**Substitutions in a nanobody against the adaptor protein ClpS**

The target is ClpS, the ATP-dependent Clp protease adaptor protein, from Chitinophaga; the sequence used may be one domain of it.

Target sequence: MDKMYNVHISGYREGKLPFVSLVKLLLKYKNMSLEDARATVDKVWARKPIAVEFTDLNTATEFSKSADEAGLNCIVNEQP

Starting nanobody, numbered sequentially along the chain shown: EVQLVESGGGLVQAGGSLRLSCVASGIISSDDAFAWYRQPPGNERDWVATIFLTLTIYADSVKGRFTVSRDNAKNTLYLQMNSLEPEDTATYYCWDEDEDIWGQGTLVTVSS

Every structure and every outcome below is computed, not measured, so the effects on binding are forecasts that may prove mistaken.

The first trial makes one substitution, D98S, in CDR3. By the score it is level with the starting design, which stays the running best. Asp98 forms a salt bridge with the target's Lys24, and Ser98 makes no lasting contact. Thr50 of the binder also loses its packing on the target's Val20. The likely inference is that this single charge pair, at the edge of a largely nonpolar contact, adds little overall.

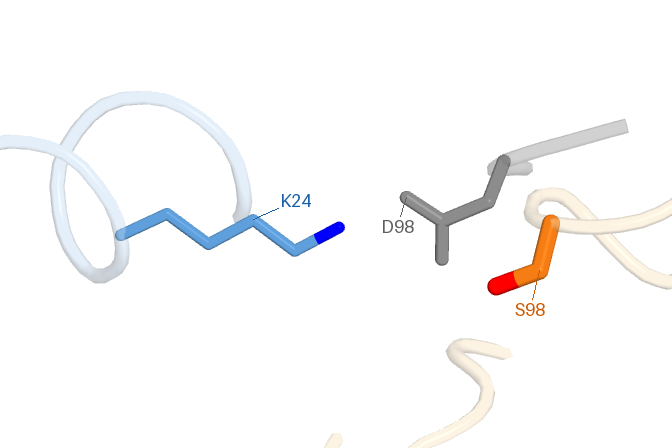
Close-up of D98S with the target's Lys24, the old side chain in gray, the new one in orange and the target in blue. Only one of the repeated predictions is pictured each time, with dashes for its possible hydrogen bonds; the text goes by what most predictions agree on, which may be fewer bonds.

The second trial is T54Q, in CDR2. It neither gains nor loses by the score, and Thr54 is kept. The threonine only grazes the target's Leu34, whereas the longer glutamine packs against it. The added contact brings no visible benefit, perhaps because a polar side chain gains little from lying against a leucine.

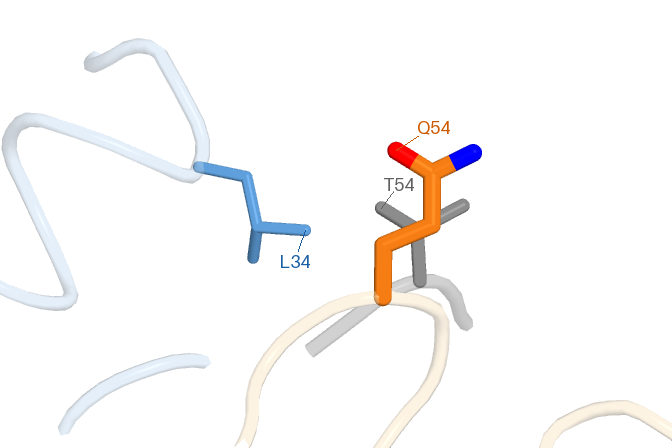
Close-up of T54Q with the target's Leu34.

The third trial combines L55V in CDR2 with E97A and D98Q in CDR3. This variant is far inferior by the score and is set aside. In the running best, Leu55 packs on the target's Val23, Leu34 and Arg38, Glu97 brushes Val20 and Ser21, and Asp98 holds Lys24. With all three changed, the model finds no reliable placement for the binder. The smaller valine and the loss of two negative charges may all contribute, but the trial cannot separate them.

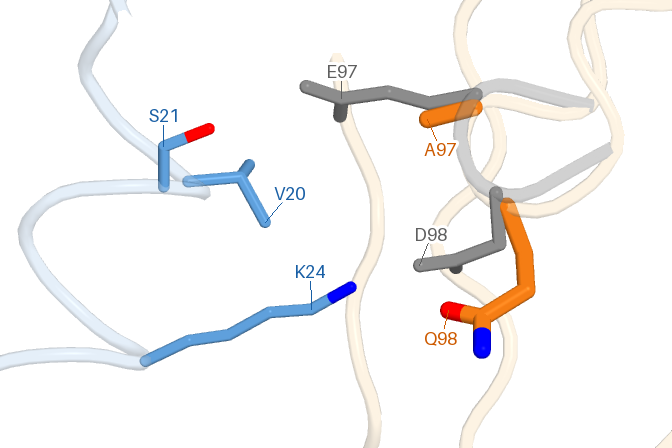
Close-up of E97A and D98Q, laid onto the earlier design's pose, with the target's Val20, Ser21 and Lys24.

In the fourth trial, L55Q is paired with D98E. The pair is inferior by the score, so Leu55 and Asp98 remain. Leu55 again starts from its packing on Val23, Leu34 and Arg38 of the target, and Asp98 from its salt bridge with Lys24; neither replacement has a dependable predicted contact. Glutamate keeps the negative charge, so the polar glutamine among nonpolar neighbors is the more natural suspect, though the trial does not isolate it.

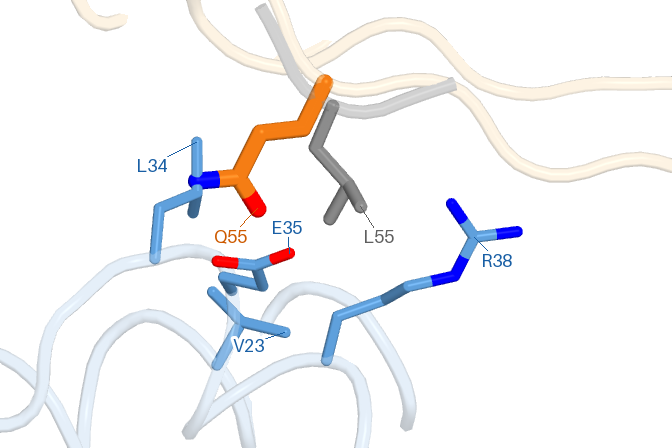
Close-up of L55Q, laid onto the earlier design's pose, with the target's Val23, Leu34, Glu35 and Arg38.

The fifth trial tests F52H alone, in CDR2. By the score, the histidine variant is inferior, and Phe52 stays. The phenylalanine packs on the target's Val20, Val23 and the side chain of Lys24. With His52, the binding arrangement can no longer be predicted with confidence. Histidine is also aromatic, but it is smaller and more polar, which probably suits the two valines less well.

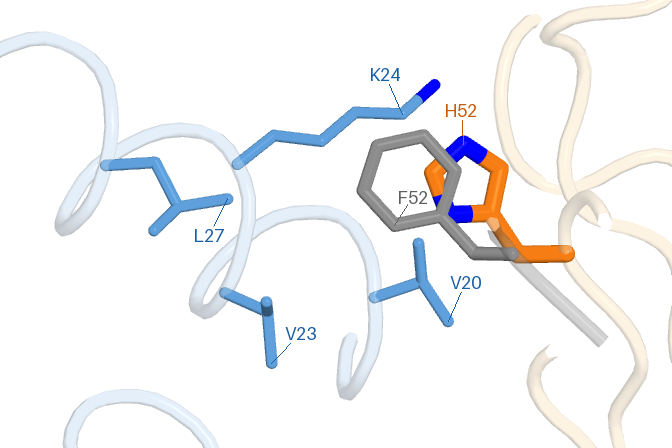
Close-up of F52H with the target's Val20, Val23, Lys24 and Leu27.

The sixth trial brings together F52Y, T54F and D98E. Taken as a set, they leave the design on a par with the running best by the score, and none is carried forward. Tyr52 keeps the packing of Phe52 on Val20, Val23 and Lys24, and Glu98 keeps the salt bridge with Lys24. Phe54 now packs on the target's Leu34, where Thr54 merely grazes it. Elsewhere, the binder's Leu53 gains Leu34 and Ile57 gains Phe19, while Thr50 loses Val20. Tyrosine presumably holds its place because it retains the large aromatic ring.

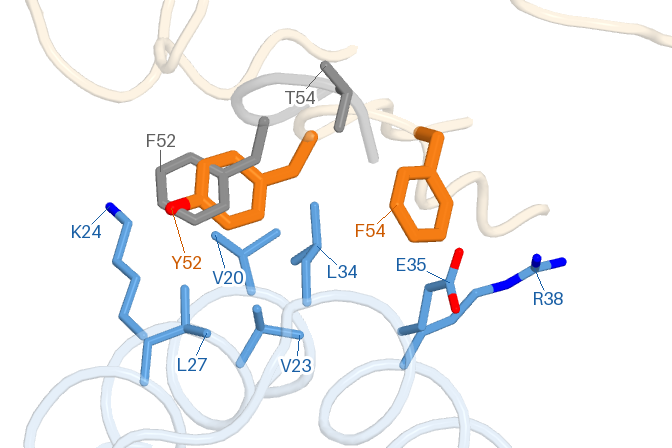
Close-up of F52Y and T54F with the target's Val20, Val23, Lys24, Leu27, Leu34, Glu35 and Arg38.

The seventh trial makes two substitutions, F34L in CDR1 and I57L in CDR2. The result is superior by the score and becomes the running best, carrying both changes. Binder residue 34 has no lasting contact with the target before or after. Position 57 also starts without one, but Leu57 packs on the target's Trp45. The binder's Leu53 gains packing on the target's Leu34, and Ala33 loses Val20. The new nonpolar contact with Trp45 is a plausible source of the gain, although F34L is not tested separately.

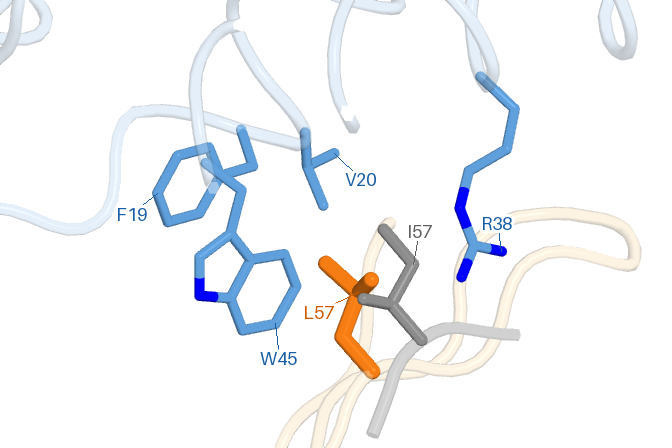
Close-up of I57L with the target's Phe19, Val20, Arg38 and Trp45.

The eighth trial applies F52M, L53D and D98Y to this new design. It is far inferior by the score, and the running best stands. The residues replaced are Phe52, packed on Val20, Val23 and Lys24; Leu53, packed on the target's Leu34; and Asp98, paired with Lys24. No trustworthy pose emerges for the variant. A charged aspartate facing a leucine is an unfavorable exchange in general, but the blame cannot be divided among the three.

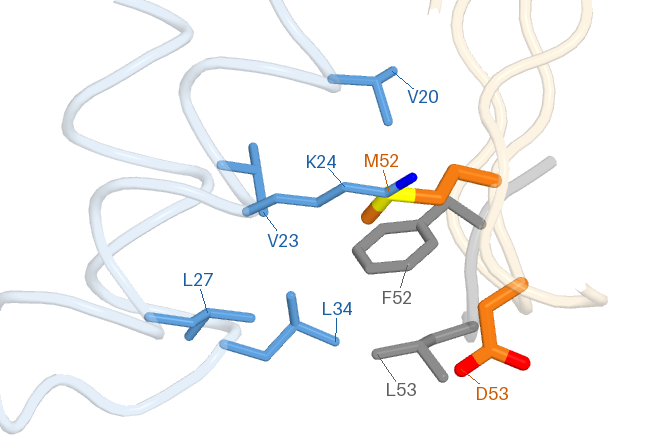
Close-up of F52M and L53D with the target's Val20, Val23, Lys24, Leu27 and Leu34.

In the ninth trial the substitutions are F52Q, T54D and L57I, all in CDR2. Again the variant is far inferior by the score and is not kept. Phe52 gives up its packing on Val20, Val23 and Lys24, Thr54 its light touch on the target's Leu34, and Leu57 its contact with Trp45, with nothing confidently predicted in return. Replacing an aromatic ring with a polar glutamine probably costs nonpolar contact, but the other two changes may matter as well.

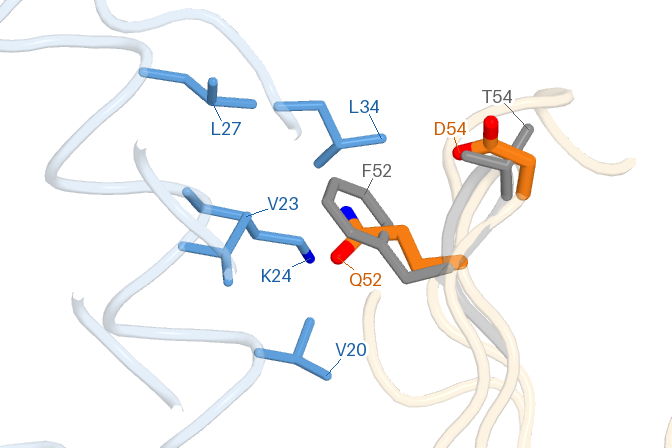
Close-up of F52Q and T54D, laid onto the earlier design's pose, with the target's Val20, Val23, Lys24, Leu27 and Leu34.

The tenth trial is L53F on its own. The score does not distinguish it from the running best, so Leu53 stays for now. Leu53 packs on the target's Leu34, while Phe53 makes only slight contact with it. Both side chains are nonpolar, which may be why the exchange costs nothing noticeable.

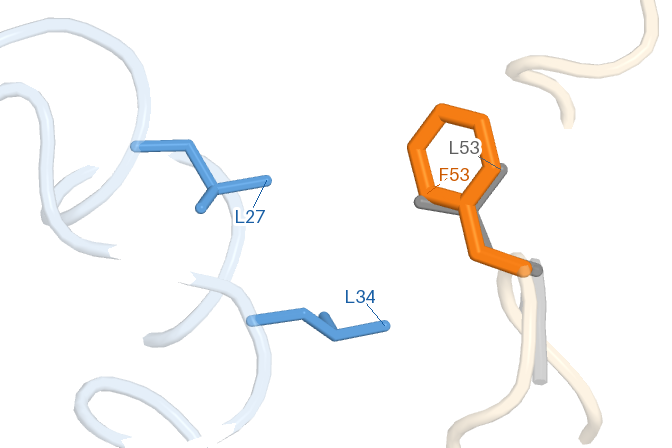
Close-up of L53F with the target's Leu27 and Leu34.

The eleventh trial introduces L53F again, now with T50I and L57Y. The three together are superior by the score, and the running best now carries them all. Thr50 hardly reaches Val20, whereas Ile50 packs on both Leu17 and Val20 of the target. Phe53 this time packs on Leu34, as Leu53 does. Leu57 touches only Trp45, but Tyr57 packs on Phe19, Val41, Asp42 and Trp45 and hydrogen-bonds to Asp42. Nearby, Tyr37 gains Leu17, and Trp47 exchanges Trp45 for Phe19 and a hydrogen bond from its side chain to the backbone of Lys16. The larger surface covered by Ile50 and Tyr57 fits the improvement, with the credit shared.

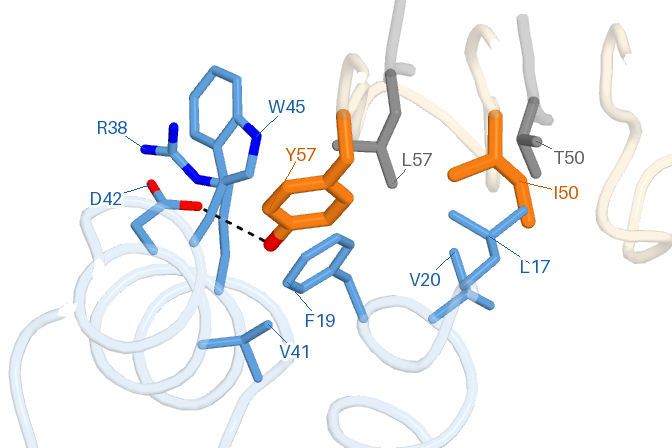
Close-up of L57Y and T50I with the target's Leu17, Phe19, Val20, Arg38, Val41, Asp42 and Trp45.

The twelfth trial pairs F52P with Y58W in CDR2. This variant is far inferior by the score, and both original residues are retained. Phe52 packs on Val20, Val23 and Lys24; Tyr58 packs on the target's Trp45 and hydrogen-bonds to it through its own backbone. Once both are replaced, the predicted complex is no longer reliable. Proline lacks the aromatic ring and also restrains the backbone, so it is a likely contributor, but Y58W is not ruled out.

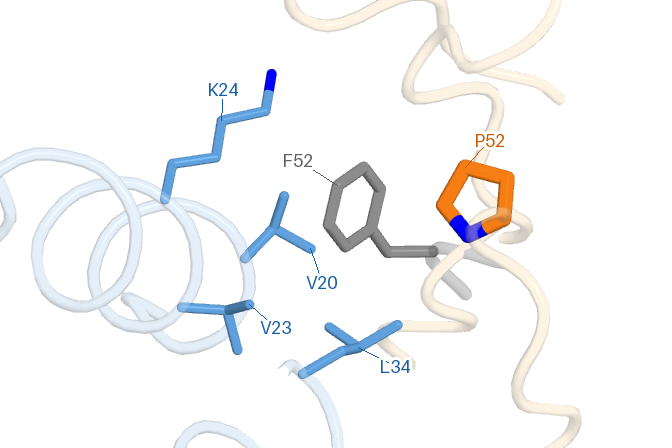
Close-up of F52P with the target's Val20, Val23, Lys24 and Leu34.

The thirteenth trial is the single substitution L55M. It is far superior by the score and becomes the running best. Met55 packs on the same target residues as Leu55: Val23, Leu34 and Arg38. Ala33 regains Val20, while Glu97 loses a salt bridge with Lys24. These contacts do not account for so large a gain; the longer, more flexible methionine may simply fill the space better.

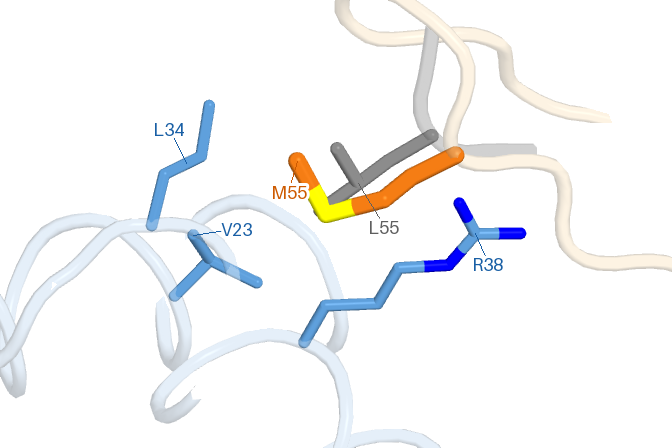
Close-up of L55M with the target's Val23, Leu34 and Arg38.

The fourteenth trial combines I50T, F52Y and Y57V. It is far inferior by the score and is dropped. Thr50 barely meets Val20, where Ile50 packs on Leu17 and Val20. Tyr52 keeps the three contacts of Phe52 and adds the target's Leu34. Val57 retains only Phe19, losing Val41, Asp42 and Trp45. The binder also shifts on the target: Met55 gains Phe19 and Trp95 gains Lys16, Tyr37 trades its packing on Leu17 for a hydrogen bond to that residue's backbone, and Trp47 loses both Lys16 and Phe19. The smaller side chains at 50 and 57 are the likelier cause, since Tyr52 keeps its contacts.

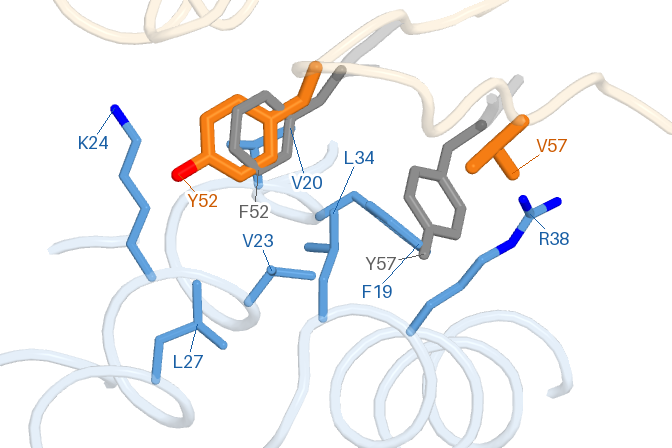
Close-up of F52Y and Y57V with the target's Phe19, Val20, Val23, Lys24, Leu27, Leu34 and Arg38.

The fifteenth trial returns to position 52 with F52E alone. By the score, it is far inferior, and Phe52 remains. The packing of Phe52 on Val20, Val23 and Lys24 gives way to a complex without a confident arrangement. A negative charge might be expected to welcome Lys24, but it apparently does not repay the loss of a nonpolar ring beside two valines.

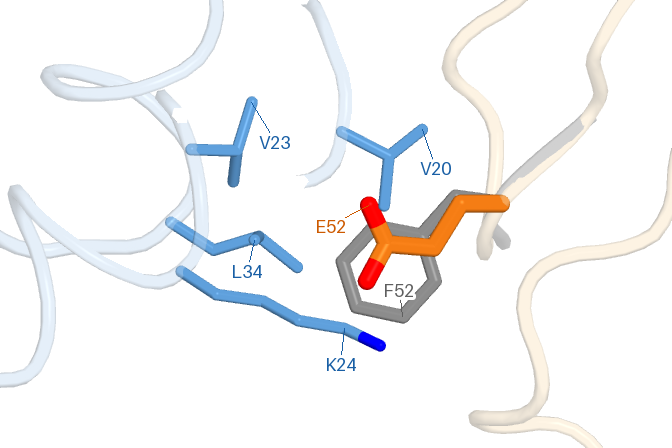
Close-up of F52E, laid onto the earlier design's pose, with the target's Val20, Val23, Lys24 and Leu34.

The sixteenth trial restores leucine at position 55 with M55L and adds E99L and D100E in CDR3. The combination is far inferior by the score and is not carried forward. Leu55 packs on Val23, Leu34 and Arg38 just as Met55 does, and residues 99 and 100 lack lasting target contacts before and after. The only recorded loss is Tyr37's packing on Leu17. The contacts therefore do not explain the size of the drop.

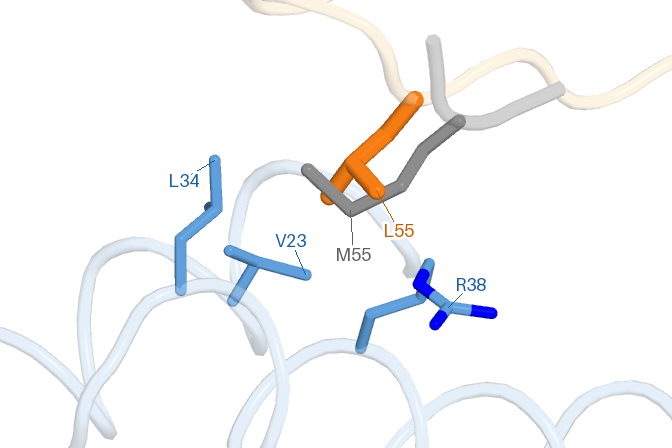
Close-up of M55L with the target's Val23, Leu34 and Arg38.

The seventeenth trial is E97W, a single change in CDR3. It is far inferior by the score, so Glu97 stays. Glu97 lightly touches Leu17, Val20, Ser21 and Lys24 of the target, and with Trp97 the predicted pose loses its certainty. The much bulkier tryptophan may not fit in this close space, and it also removes a negative charge near Lys24.

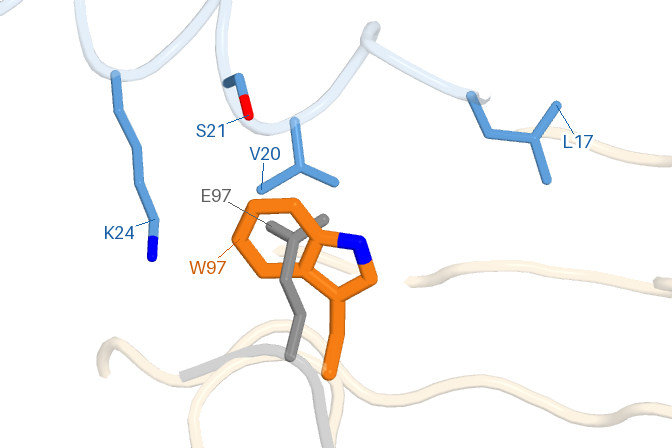
Close-up of E97W with the target's Leu17, Val20, Ser21 and Lys24.

The eighteenth trial combines F52Y, M55L and E99L. It matches the running best by the score and replaces nothing. Tyr52 keeps the packing on Val20, Val23 and Lys24, Leu55 keeps Val23, Leu34 and Arg38, and residue 99 remains without steady contact. The unchanged contacts agree with the unchanged score, yet leucine at 55 costs nothing visible here, which leaves the advantage of methionine dependent on its surroundings.

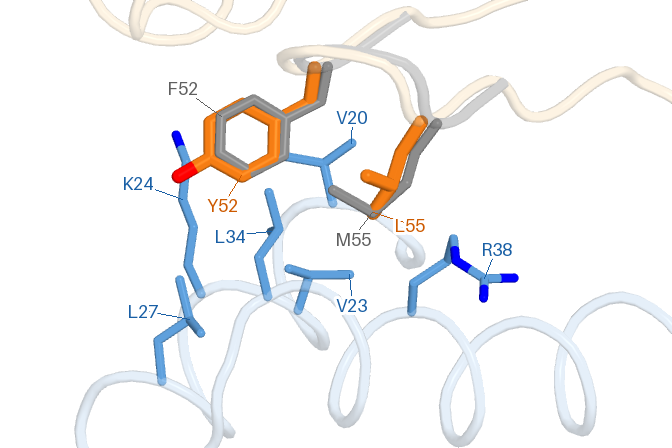
Close-up of F52Y and M55L with the target's Val20, Val23, Lys24, Leu27, Leu34 and Arg38.

The overall best is the design from the thirteenth trial, which carries F34L, T50I, L53F, L55M and I57Y relative to the start and is far superior to it by the score.

Final nanobody sequence: EVQLVESGGGLVQAGGSLRLSCVASGIISSDDALAWYRQPPGNERDWVAIIFFTMTYYADSVKGRFTVSRDNAKNTLYLQMNSLEPEDTATYYCWDEDEDIWGQGTLVTVSS

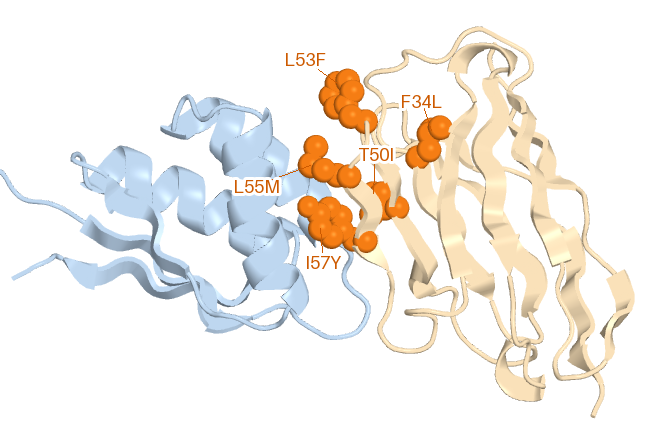
The whole final complex, with the target in pale blue, the binder in pale orange and the side chains that differ from the start as orange spheres.

For this target, the predictions favor a binder whose CDR2 presents a broad, mostly nonpolar surface. Position 52 is the clearest case. It calls for a large aromatic ring against Val20, Val23 and Lys24: phenylalanine serves, and tyrosine keeps the same contacts, whereas histidine and glutamate each lower the score on their own. Methionine, glutamine and proline appear only in failing combinations, which points the same way with less certainty.

Position 55 favors a long nonpolar side chain against Val23, Leu34 and Arg38. Methionine is far ahead of leucine in the direct comparison, but not in every combination; valine and glutamine fare poorly alongside other changes. Position 57 seems to reward tyrosine, which reaches Phe19, Val41, Asp42 and Trp45, and position 50 seems to reward isoleucine against Leu17 and Val20, though neither is tested alone. At 53, leucine and phenylalanine both suit the target's Leu34, while aspartate appears only in a failing set. Position 54 tolerates glutamine, and aspartate there is doubtful.

In CDR3, a negative charge at 98 can pair with Lys24, but serine does equally well in the starting design, so the salt bridge looks optional. Glu97 is best left alone, and tryptophan there is to be avoided. Tyr58 joins Trp45 through both packing and its backbone, and its replacement is tried only beside a proline at 52, so keeping it is the cautious choice. Above all, the predictions advise against placing polar or charged groups where CDR2 meets the valines and Leu34 of the target, and against judging a substitution by its contact list alone.